The target is an HPt domain-containing protein from Allomuricauda.

Target sequence: MATKITIQQFESQLKNAEQPFDIKNLLTECMGQVALLEELIRLFKQNVLEFIGNLKVHLTNEDMKGLAFACHKMKSGIKMMKAHGLLQIVEQIDLESKTGKDLKHLNFLYNHFIDEYSRLEKQIDRECDEMKNQ

Starting nanobody binder, numbered sequentially along its chain: EVQLVESGGGLVQPGGSLRLSCAASGSISNIWLMAWYRQAPGKGRELVAGITIRGRTAYADSVKGRFTISRDNAKNTLYLQMNSLRPEDTAVYYCAFVDFLADPGSGGRYWGQGTLVTVSS

Modelled complex:
């Protein structure tokens, strides 16, 4: 029996995320090299936009296998960016696409991903600007 | 899929030089970093040098000025020129391509088999 997470349960999981995003953790992974970090961020933004577009097509077509496949592929890049909040949302989309297949819940999660990404993108840009002005 | 094959390791005296090669096959359009890692006995694997698709390079402090990473796009080959070798450079050297979209179970990286470099005093 598939177990659905309610909107309130999902919001609680996001609030309980153990590690907020911090650009300095990524810079350490890049050996302190801003050039590597900038390339990683560029790839991240490019792939997130493609992911958002792909998910919209899959949702419109009610293509649950396509949703699951897209989520599976995107997890690596999200983990590489240490974007824990986005990871939790993608894992919930993946789970819902394989179990409950509730389109209303999937559309909620999709819009939540877009909202969380918008916040994260602004944070990334702000923190990168702060690093460059040192 | 990306497949990587290293060559060029061996035994060399301190102060000597070696050139490592890594022949790559497959798509590299989602690769963030093409890199050399090394692992000394009993230690973890550490990043030595990396080069991005756009040609930006980075080096560990311990090898700056002695090692040069480069790539020949026509031959799809990654190189590590190692000069002024020291006994502490002794390790198995691994070529890795860090793939933004790799299967999460792979740890985000494709690895070669490794090539042993021994710098004997």
């Amino acid at each position: 029996m598939a177990t659905k997470i309610t909107i309130q349960q999902f919001e609680s999981q996001l609030k309980n995320a153990e590690q907020p995003f911090d650009i300095k953790n990524l810079l350490t992974e890049c050996m302190g090299q801003v050039a590597l970090l900038e390339e990683l961020i560029r790839l991240f933004k490019q792939n997130v936009l493609e992911f958002i577009g792909n998910l919209k097509v899959h949702l419109t077509n009610e293509d649950m296998k396509g949703l699951a496949f897209a989520c599976h592929k995107m997890k690596s890049g999200i983990k590489m960016m240490k974007a824990h909040g986005l990871l939790q949302i993608v894992e919930q989309i993946d789970l819902e696409s394989k179990t409950g297949k509730d389109l209303k819940h999937l559309n909620f999660l999709y819009n939540h991903f877009i909202d969380e990404y918008s916040r994260l993108e602004k944070q990334i840009d702000r923190e990168c600007d702060e690093m460059k002005n040192q | 899929e990306v497949q990587l094959v290293e060559s060029g390791g061996g035994l060399v005296q301190p102060g000597g030089s070696l050139r490592l090669s890594c022949a790559a096959s497959g798509s590299i359009s989602n690769i963030w970093l093409m890199a050399w890692y090394r692992q000394a006995p009993g230690k973890g694997r550490e990043l030595v040098a990396g080069i991005t698709i756009r040609g930006r390079t980075a080096y560990a402090d311990s090898v700056k000025g002695r090692f040069t990473i480069s790539r020949d796009n026509a031959k799809n080959t990654l190189y590590l020129q190692m000069n002024s070798l020291r006994p502490e450079d002794t390790a198995v050297y691994y070529c890795a391509f860090v793939d933004f979209l790799a299967d999460p179970g792979s740890g985000g990286r494709y690895w070669g088999q490794g090539t042993l470099v021994t710098v004997s005093s």

All structures and outcomes here are computed predictions, and none has been measured.

Problem: Should I prioritize changing the binder's leucine 33 to methionine and arginine 56 to lysine?

Solution: There is no particular reason to; predicted binding is about the same. In CDR1, Met33 only grazes target Leu36, where leucine nestles against it. In CDR2, Lys56 keeps arginine's charge and its contact with target Ala35. The starting design remains the current lead.

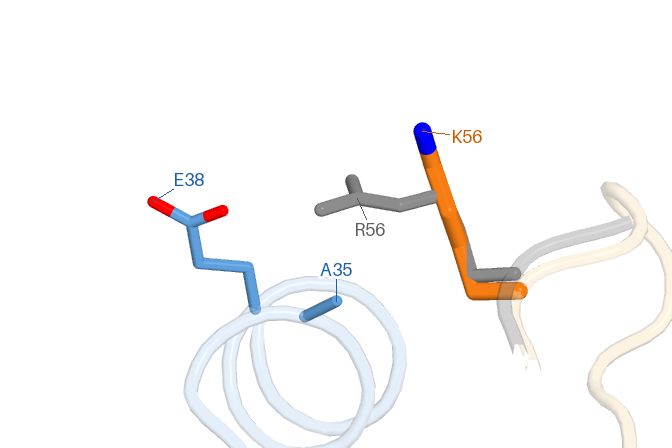
Arginine 56 to lysine beside target Ala35 and Glu38, with the old side chain gray, the new one orange and target residues blue. Only one of the repeated predictions is pictured each time, with dashes for its possible hydrogen bonds; the text counts only contacts that most of the models share.

Problem: Which is predicted to bind more strongly, the current lead or a variant changing threonine 57 to glutamine, leucine 101 to tyrosine and glycine 108 to valine?

Solution: The lead, by a wide predicted margin. Its Thr57 makes no steady contact, but in CDR3, Leu101 rests on target Lys73 and Gly108 skims target Ser76 and Met80. The variant cannot be placed reliably, so crowding by larger side chains is only a guess.

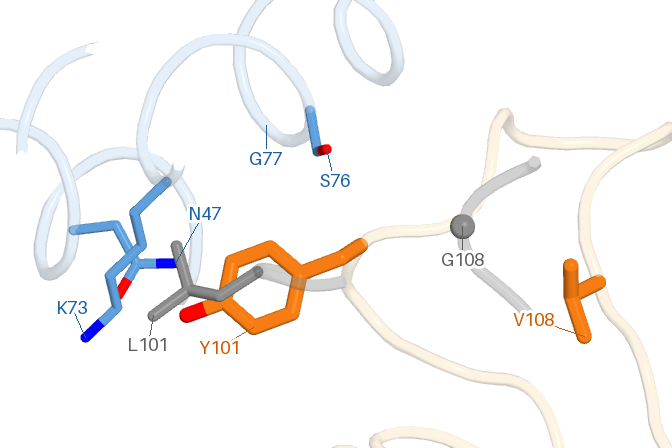
Leucine 101 to tyrosine and glycine 108 to valine, with target Lys73 and Ser76.

Problem: What is expected from changing isoleucine 28 to phenylalanine, asparagine 30 to glycine and valine 98 to glycine?

Solution: Binding is expected to be much impaired, and no dependable pose emerges. The lead's Ile28 and Asn30 contribute little contact, while Val98 meets target Met80. The glycines may sacrifice that packing and loosen CDR1 and CDR3.

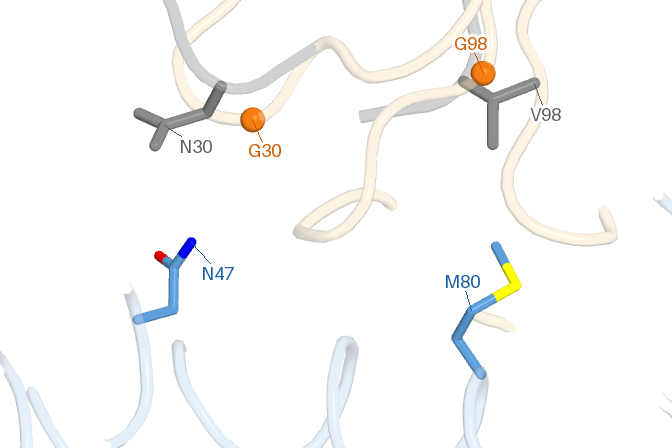
Asparagine 30 and valine 98 to glycine, with target Asn47 and Met80.

Problem: Is the target predicted to be bound less tightly after changing tryptophan 32 to phenylalanine and leucine 33 to tyrosine?

Solution: Yes, far less tightly in the prediction. The lead's Trp32 lies against target Cys30, Leu36, Glu39, Leu40 and Met80, and hydrogen-bonds to the Leu36 backbone. Phenylalanine is smaller and lacks the ring NH, while tyrosine may crowd target Leu36, but the variant's placement is uncertain.

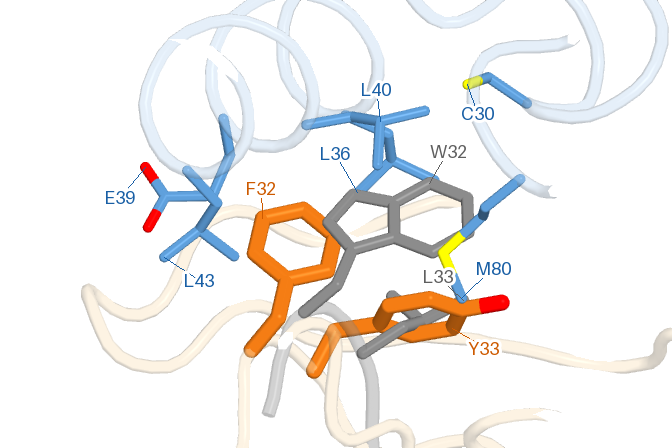
Tryptophan 32 to phenylalanine and leucine 33 to tyrosine, overlaid on the lead's pose near target Leu36 and Leu40.

Problem: Would changing leucine 33 to alanine, threonine 52 to tyrosine and aspartate 99 to glutamate strengthen the predicted grip?

Solution: No, the modelled grip weakens. In the lead, Leu33 meets target Leu36, Thr52 meets target Glu39, and Asp99 makes only glancing contact. Lost packing or added bulk could be responsible, though the new contacts are unresolved.

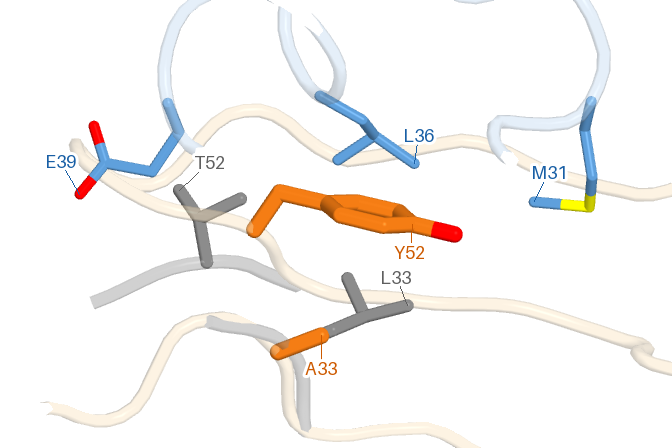
Threonine 52 to tyrosine and leucine 33 to alanine, overlaid on the lead's pose near target Leu36 and Glu39.

Problem: I only have budget for variants expected to improve binding. Does leucine 33 to phenylalanine with alanine 102 to serine qualify?

Solution: It doesn't; predicted binding drops sharply, leaving no trustworthy pose. The lead's Ala102 hydrogen-bonds to target Ser76 through its backbone, which serine could also do. An aromatic ring may fit poorly against target Leu36, but neither substitution is tested alone.

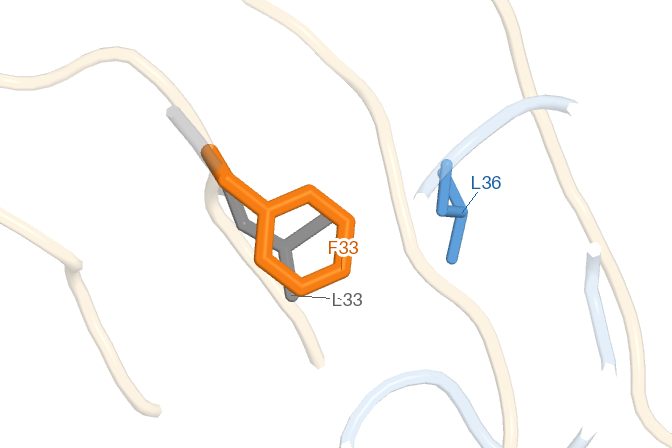
Leucine 33 to phenylalanine beside target Leu36.

Problem: Should I prioritize changing arginine 54 to lysine, valine 98 to alanine and phenylalanine 100 to asparagine?

Solution: No; computed binding falls steeply and the pose is uncertain. The lead's Phe100, in CDR3, fills a largely hydrophobic pocket of target Leu40, Leu43, Phe44, Asn47, Met74, Gly77 and Met81. Small, polar asparagine probably cannot fill it. The other substitutions may disturb contacts with target Glu39, Arg42 and Met80.

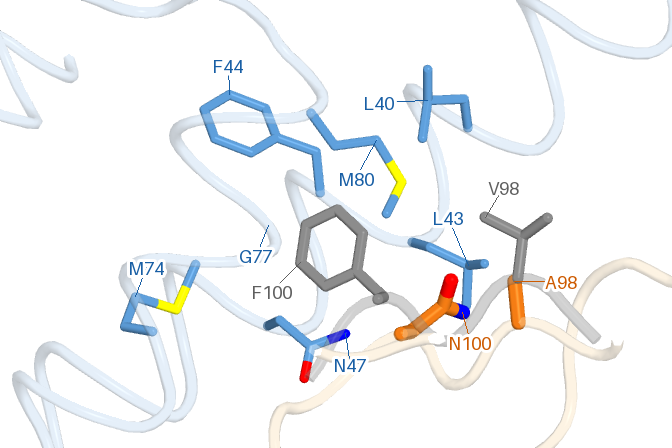
Phenylalanine 100 to asparagine and valine 98 to alanine, overlaid on the lead's pose near target Phe44 and Met80.

Problem: How does phenylalanine 100 to serine with glycine 108 to serine rank against the current lead?

Solution: The lead is predicted to bind far more strongly. The variant has no convincing placement, but Ser100 would presumably leave the hydrophobic pocket mostly empty. Ser108 also adds a side chain near target Ser76 and Met80.

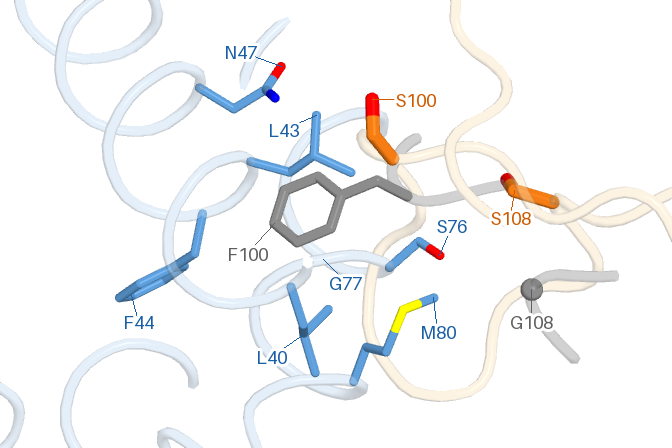
Phenylalanine 100 and glycine 108 to serine, overlaid on the lead's pose near target Phe44, Ser76 and Met80.

Problem: What is expected from changing asparagine 30 to serine, aspartate 99 to alanine and phenylalanine 100 to tyrosine?

Solution: Predicted binding is severely impaired, with no reliable pose. Tyrosine keeps the ring, but its hydroxyl may be costly to bury in the target's pocket. The lead's Asn30 and Asp99 only brush the target, although they could support loop shape.

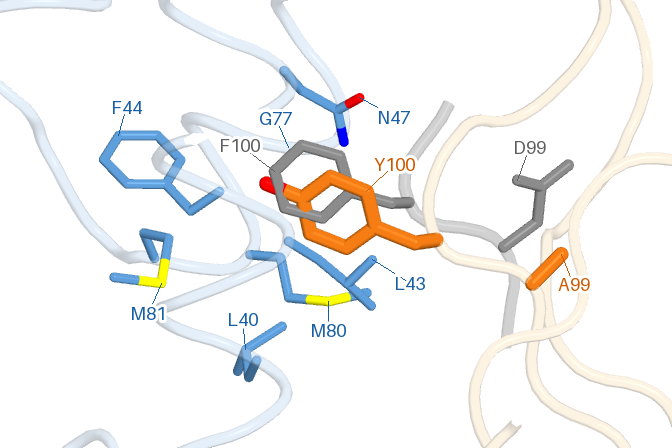
Phenylalanine 100 to tyrosine and aspartate 99 to alanine, with target Phe44, Met80 and Met81.

Problem: Is the target expected to be held less tightly after changing threonine 57 to aspartate and phenylalanine 100 to proline?

Solution: Yes, the predicted hold is much looser, and the pose is unclear. Besides filling the pocket, the lead's Phe100 makes backbone hydrogen bonds to target Ser76 and Gly77. Proline lacks both the aromatic ring and a backbone NH, which plausibly matters more than replacing the peripheral Thr57.

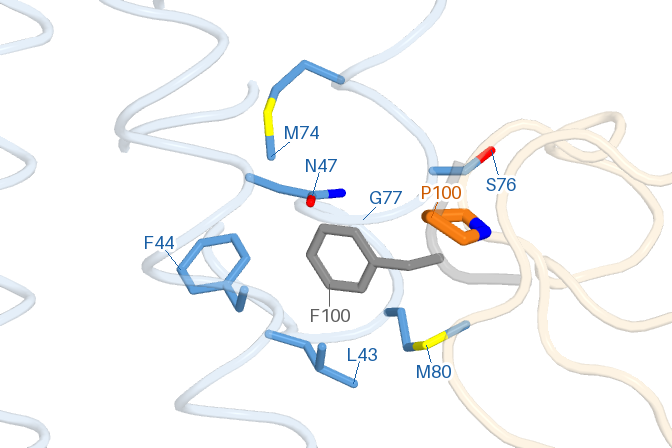
Phenylalanine 100 to proline, with target Phe44, Ser76 and Gly77.

Problem: Would changing leucine 33 to methionine and alanine 58 to glycine strengthen the modelled grip?

Solution: Yes, predicted binding strengthens, and this variant becomes the current lead. The contacts do not explain why. Packing by binder Leu33 on target Leu36, and by CDR2's Ala58 on target Gln33 and Leu36, fades to light touches, and Phe100 loses its hydrogen bond to target Ser76. Met33 also appears in the earlier neutral variant, which hints at Gly58 without isolating it.

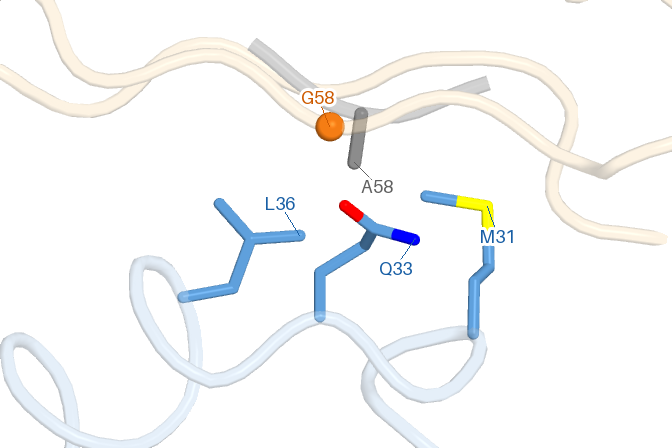
Alanine 58 to glycine, with target Met31, Gln33 and Leu36.

Problem: My budget covers only improvements. Does leucine 101 to aspartate with alanine 102 to aspartate qualify?

Solution: It doesn't; computed binding plunges. The lead's Leu101 lies against target Lys73 and Met74, and its Ala102 backbone bonds to target Ser76. Adding aspartates between binder Asp99 and Asp103 may strain CDR3 through charge repulsion, though there is no firm pose to check.

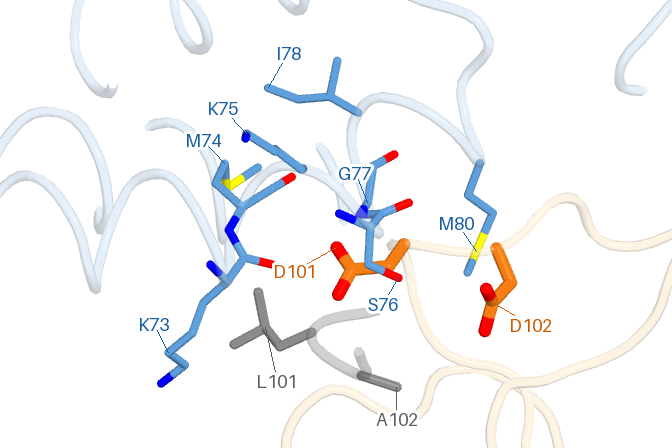
Leucine 101 and alanine 102 to aspartate, overlaid on the lead's pose near target Lys73 and Ser76.

Problem: Should I prioritize changing valine 98 to arginine and leucine 101 to aspartate?

Solution: No; predicted binding falls. Arg98 trades valine's packing on target Met80 for a salt bridge with target Glu29, while Asp101 scarcely reaches target Lys73. Binder Trp32 loses its hydrogen bond to target Leu36 and its contact with target Glu39. These losses seem to outweigh gains such as a hydrogen bond from Asn30 to target Asn47.

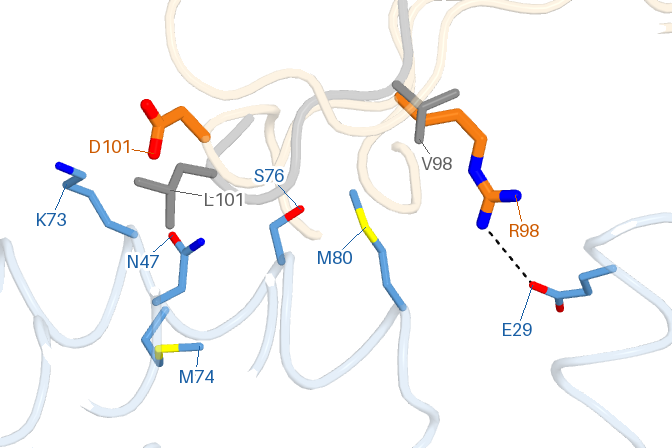
Leucine 101 to aspartate and valine 98 to arginine, with target Glu29, Lys73 and Met80.

Problem: Which has the stronger predicted binding, the current lead or a variant changing leucine 101 to phenylalanine, alanine 102 to glutamate and glycine 108 to phenylalanine?

Solution: The lead is predicted to be far stronger. Phe101 keeps contact with target Lys73, Glu102 adds a salt bridge to target Lys79, and Phe108 presses on target Ser76, Lys79 and Met80. However, Trp32 loses target Cys30 and its bond to target Leu36, and Val98 leaves target Met80. The added bulk may displace more valuable contacts.

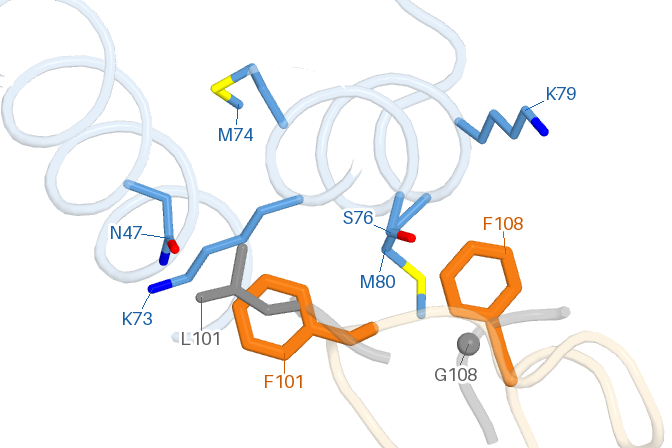
Leucine 101 and glycine 108 to phenylalanine, with target Lys73, Lys79 and Met80.

Problem: What is expected from changing isoleucine 31 to aspartate, tryptophan 32 to phenylalanine and phenylalanine 100 to tyrosine?

Solution: Binding is expected to be far weaker, with no settled pose. The lead's Ile31 only grazes target Leu43, but Trp32 and Phe100 make its broadest contacts. Keeping them aromatic may not preserve their fit.

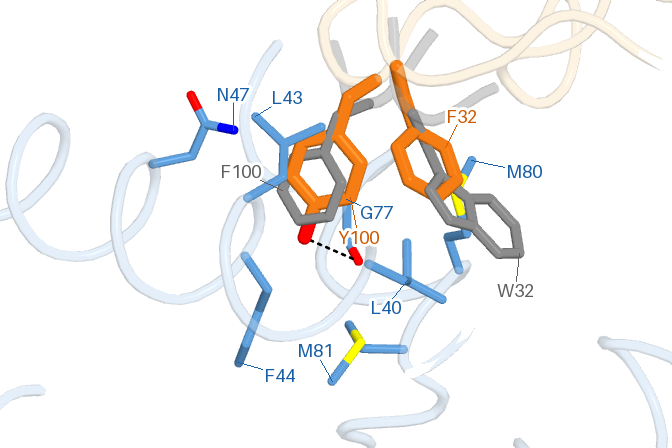
Phenylalanine 100 to tyrosine and tryptophan 32 to phenylalanine, with target Leu40, Leu43 and Met80.

Problem: Will computed binding loosen after changing aspartate 99 to lysine, phenylalanine 100 to serine and aspartate 103 to asparagine?

Solution: Yes, greatly, according to the prediction. Both aspartates touch the target only lightly in the lead, so emptying the pocket is the simplest inference, although the variant's contacts cannot be established.

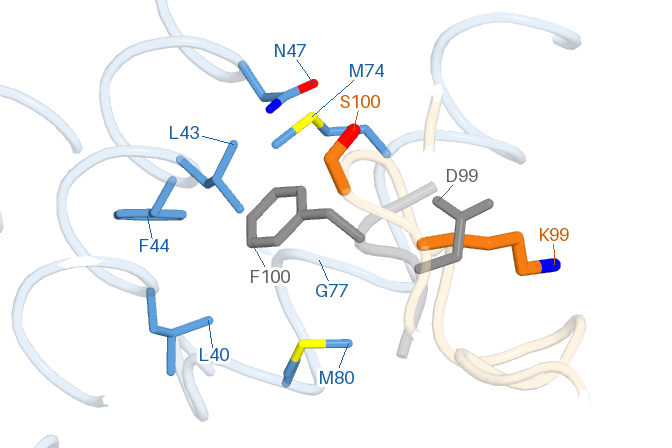
Phenylalanine 100 to serine and aspartate 99 to lysine, overlaid on the lead's pose near target Phe44 and Met80.

Problem: Would changing arginine 54 to leucine and aspartate 103 to asparagine strengthen the predicted grip?

Solution: No, the modelled grip is much weaker and the pose doubtful. The lead's Arg54, in CDR2, sits near the like-charged target Arg42 but forms a salt bridge with target Glu39. Leucine removes both effects, and the attraction may matter more. Replacing Asp103, which skims target His72, could also contribute.

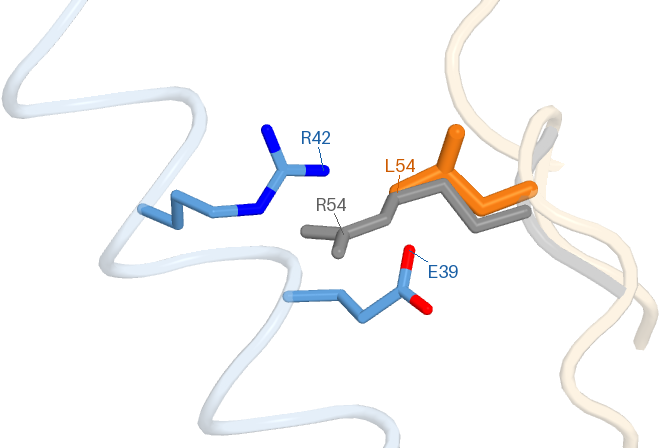
Arginine 54 to leucine, with target Glu39 and Arg42.

Problem: I can only afford variants predicted to improve binding. Does changing arginine 56 to lysine, tyrosine 59 to arginine and leucine 101 to aspartate qualify?

Solution: It does; predicted binding rises, making this the current lead. Asp101 replaces leucine's packing with a salt bridge to target Lys73. Lys56 still meets target Ala35 but lacks arginine's bridge to target Glu38, and position 59 remains peripheral. Binder Asn30 gains a hydrogen bond to target Asn47. Phe100 takes over target Met80 from Trp32, while losing target Met74 and its bond to target Gly77. The new charge pair plausibly helps, but Asp101 also appears in two poorer variants, so context seems to matter.

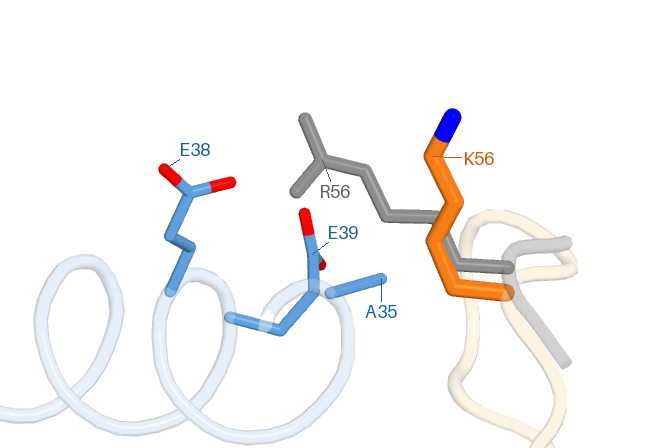
Arginine 56 to lysine, with target Ala35, Glu38 and Glu39.

The best design overall carries Met33, Lys56, Gly58, Arg59 and Asp101, and is predicted to bind far better than the start.

Final sequence: EVQLVESGGGLVQPGGSLRLSCAASGSISNIWMMAWYRQAPGKGRELVAGITIRGKTGRADSVKGRFTISRDNAKNTLYLQMNSLRPEDTAVYYCAFVDFDADPGSGGRYWGQGTLVTVSS

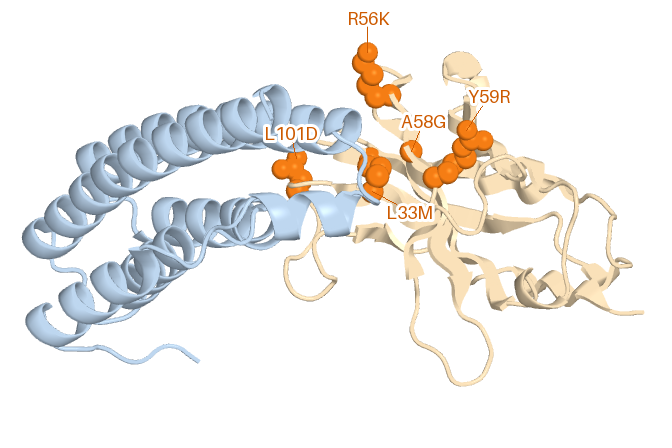
The final complex, with the target pale blue, the binder pale orange and side chains that differ from the start as orange spheres.

Against this target, the predictions favor two aromatic anchors on the binder: Trp32, hydrogen-bonded to the target's Leu36 backbone, and Phe100, in the pocket around target Leu40, Leu43 and Phe44. Every variant replacing either fares far worse, though always alongside other substitutions. Around them, the favored binder has Val98 against target Met80, Arg54 by target Glu39, a small Ala102 whose backbone bonds to target Ser76, and Asp101 when it can pair with target Lys73. Near target Leu36, flexible Met33 combined with tiny Gly58 does well. The predictions argue against aromatic rings at binder position 33, aspartates at both 101 and 102, and CDR3 bulk that gains new contacts at the expense of those made by Trp32.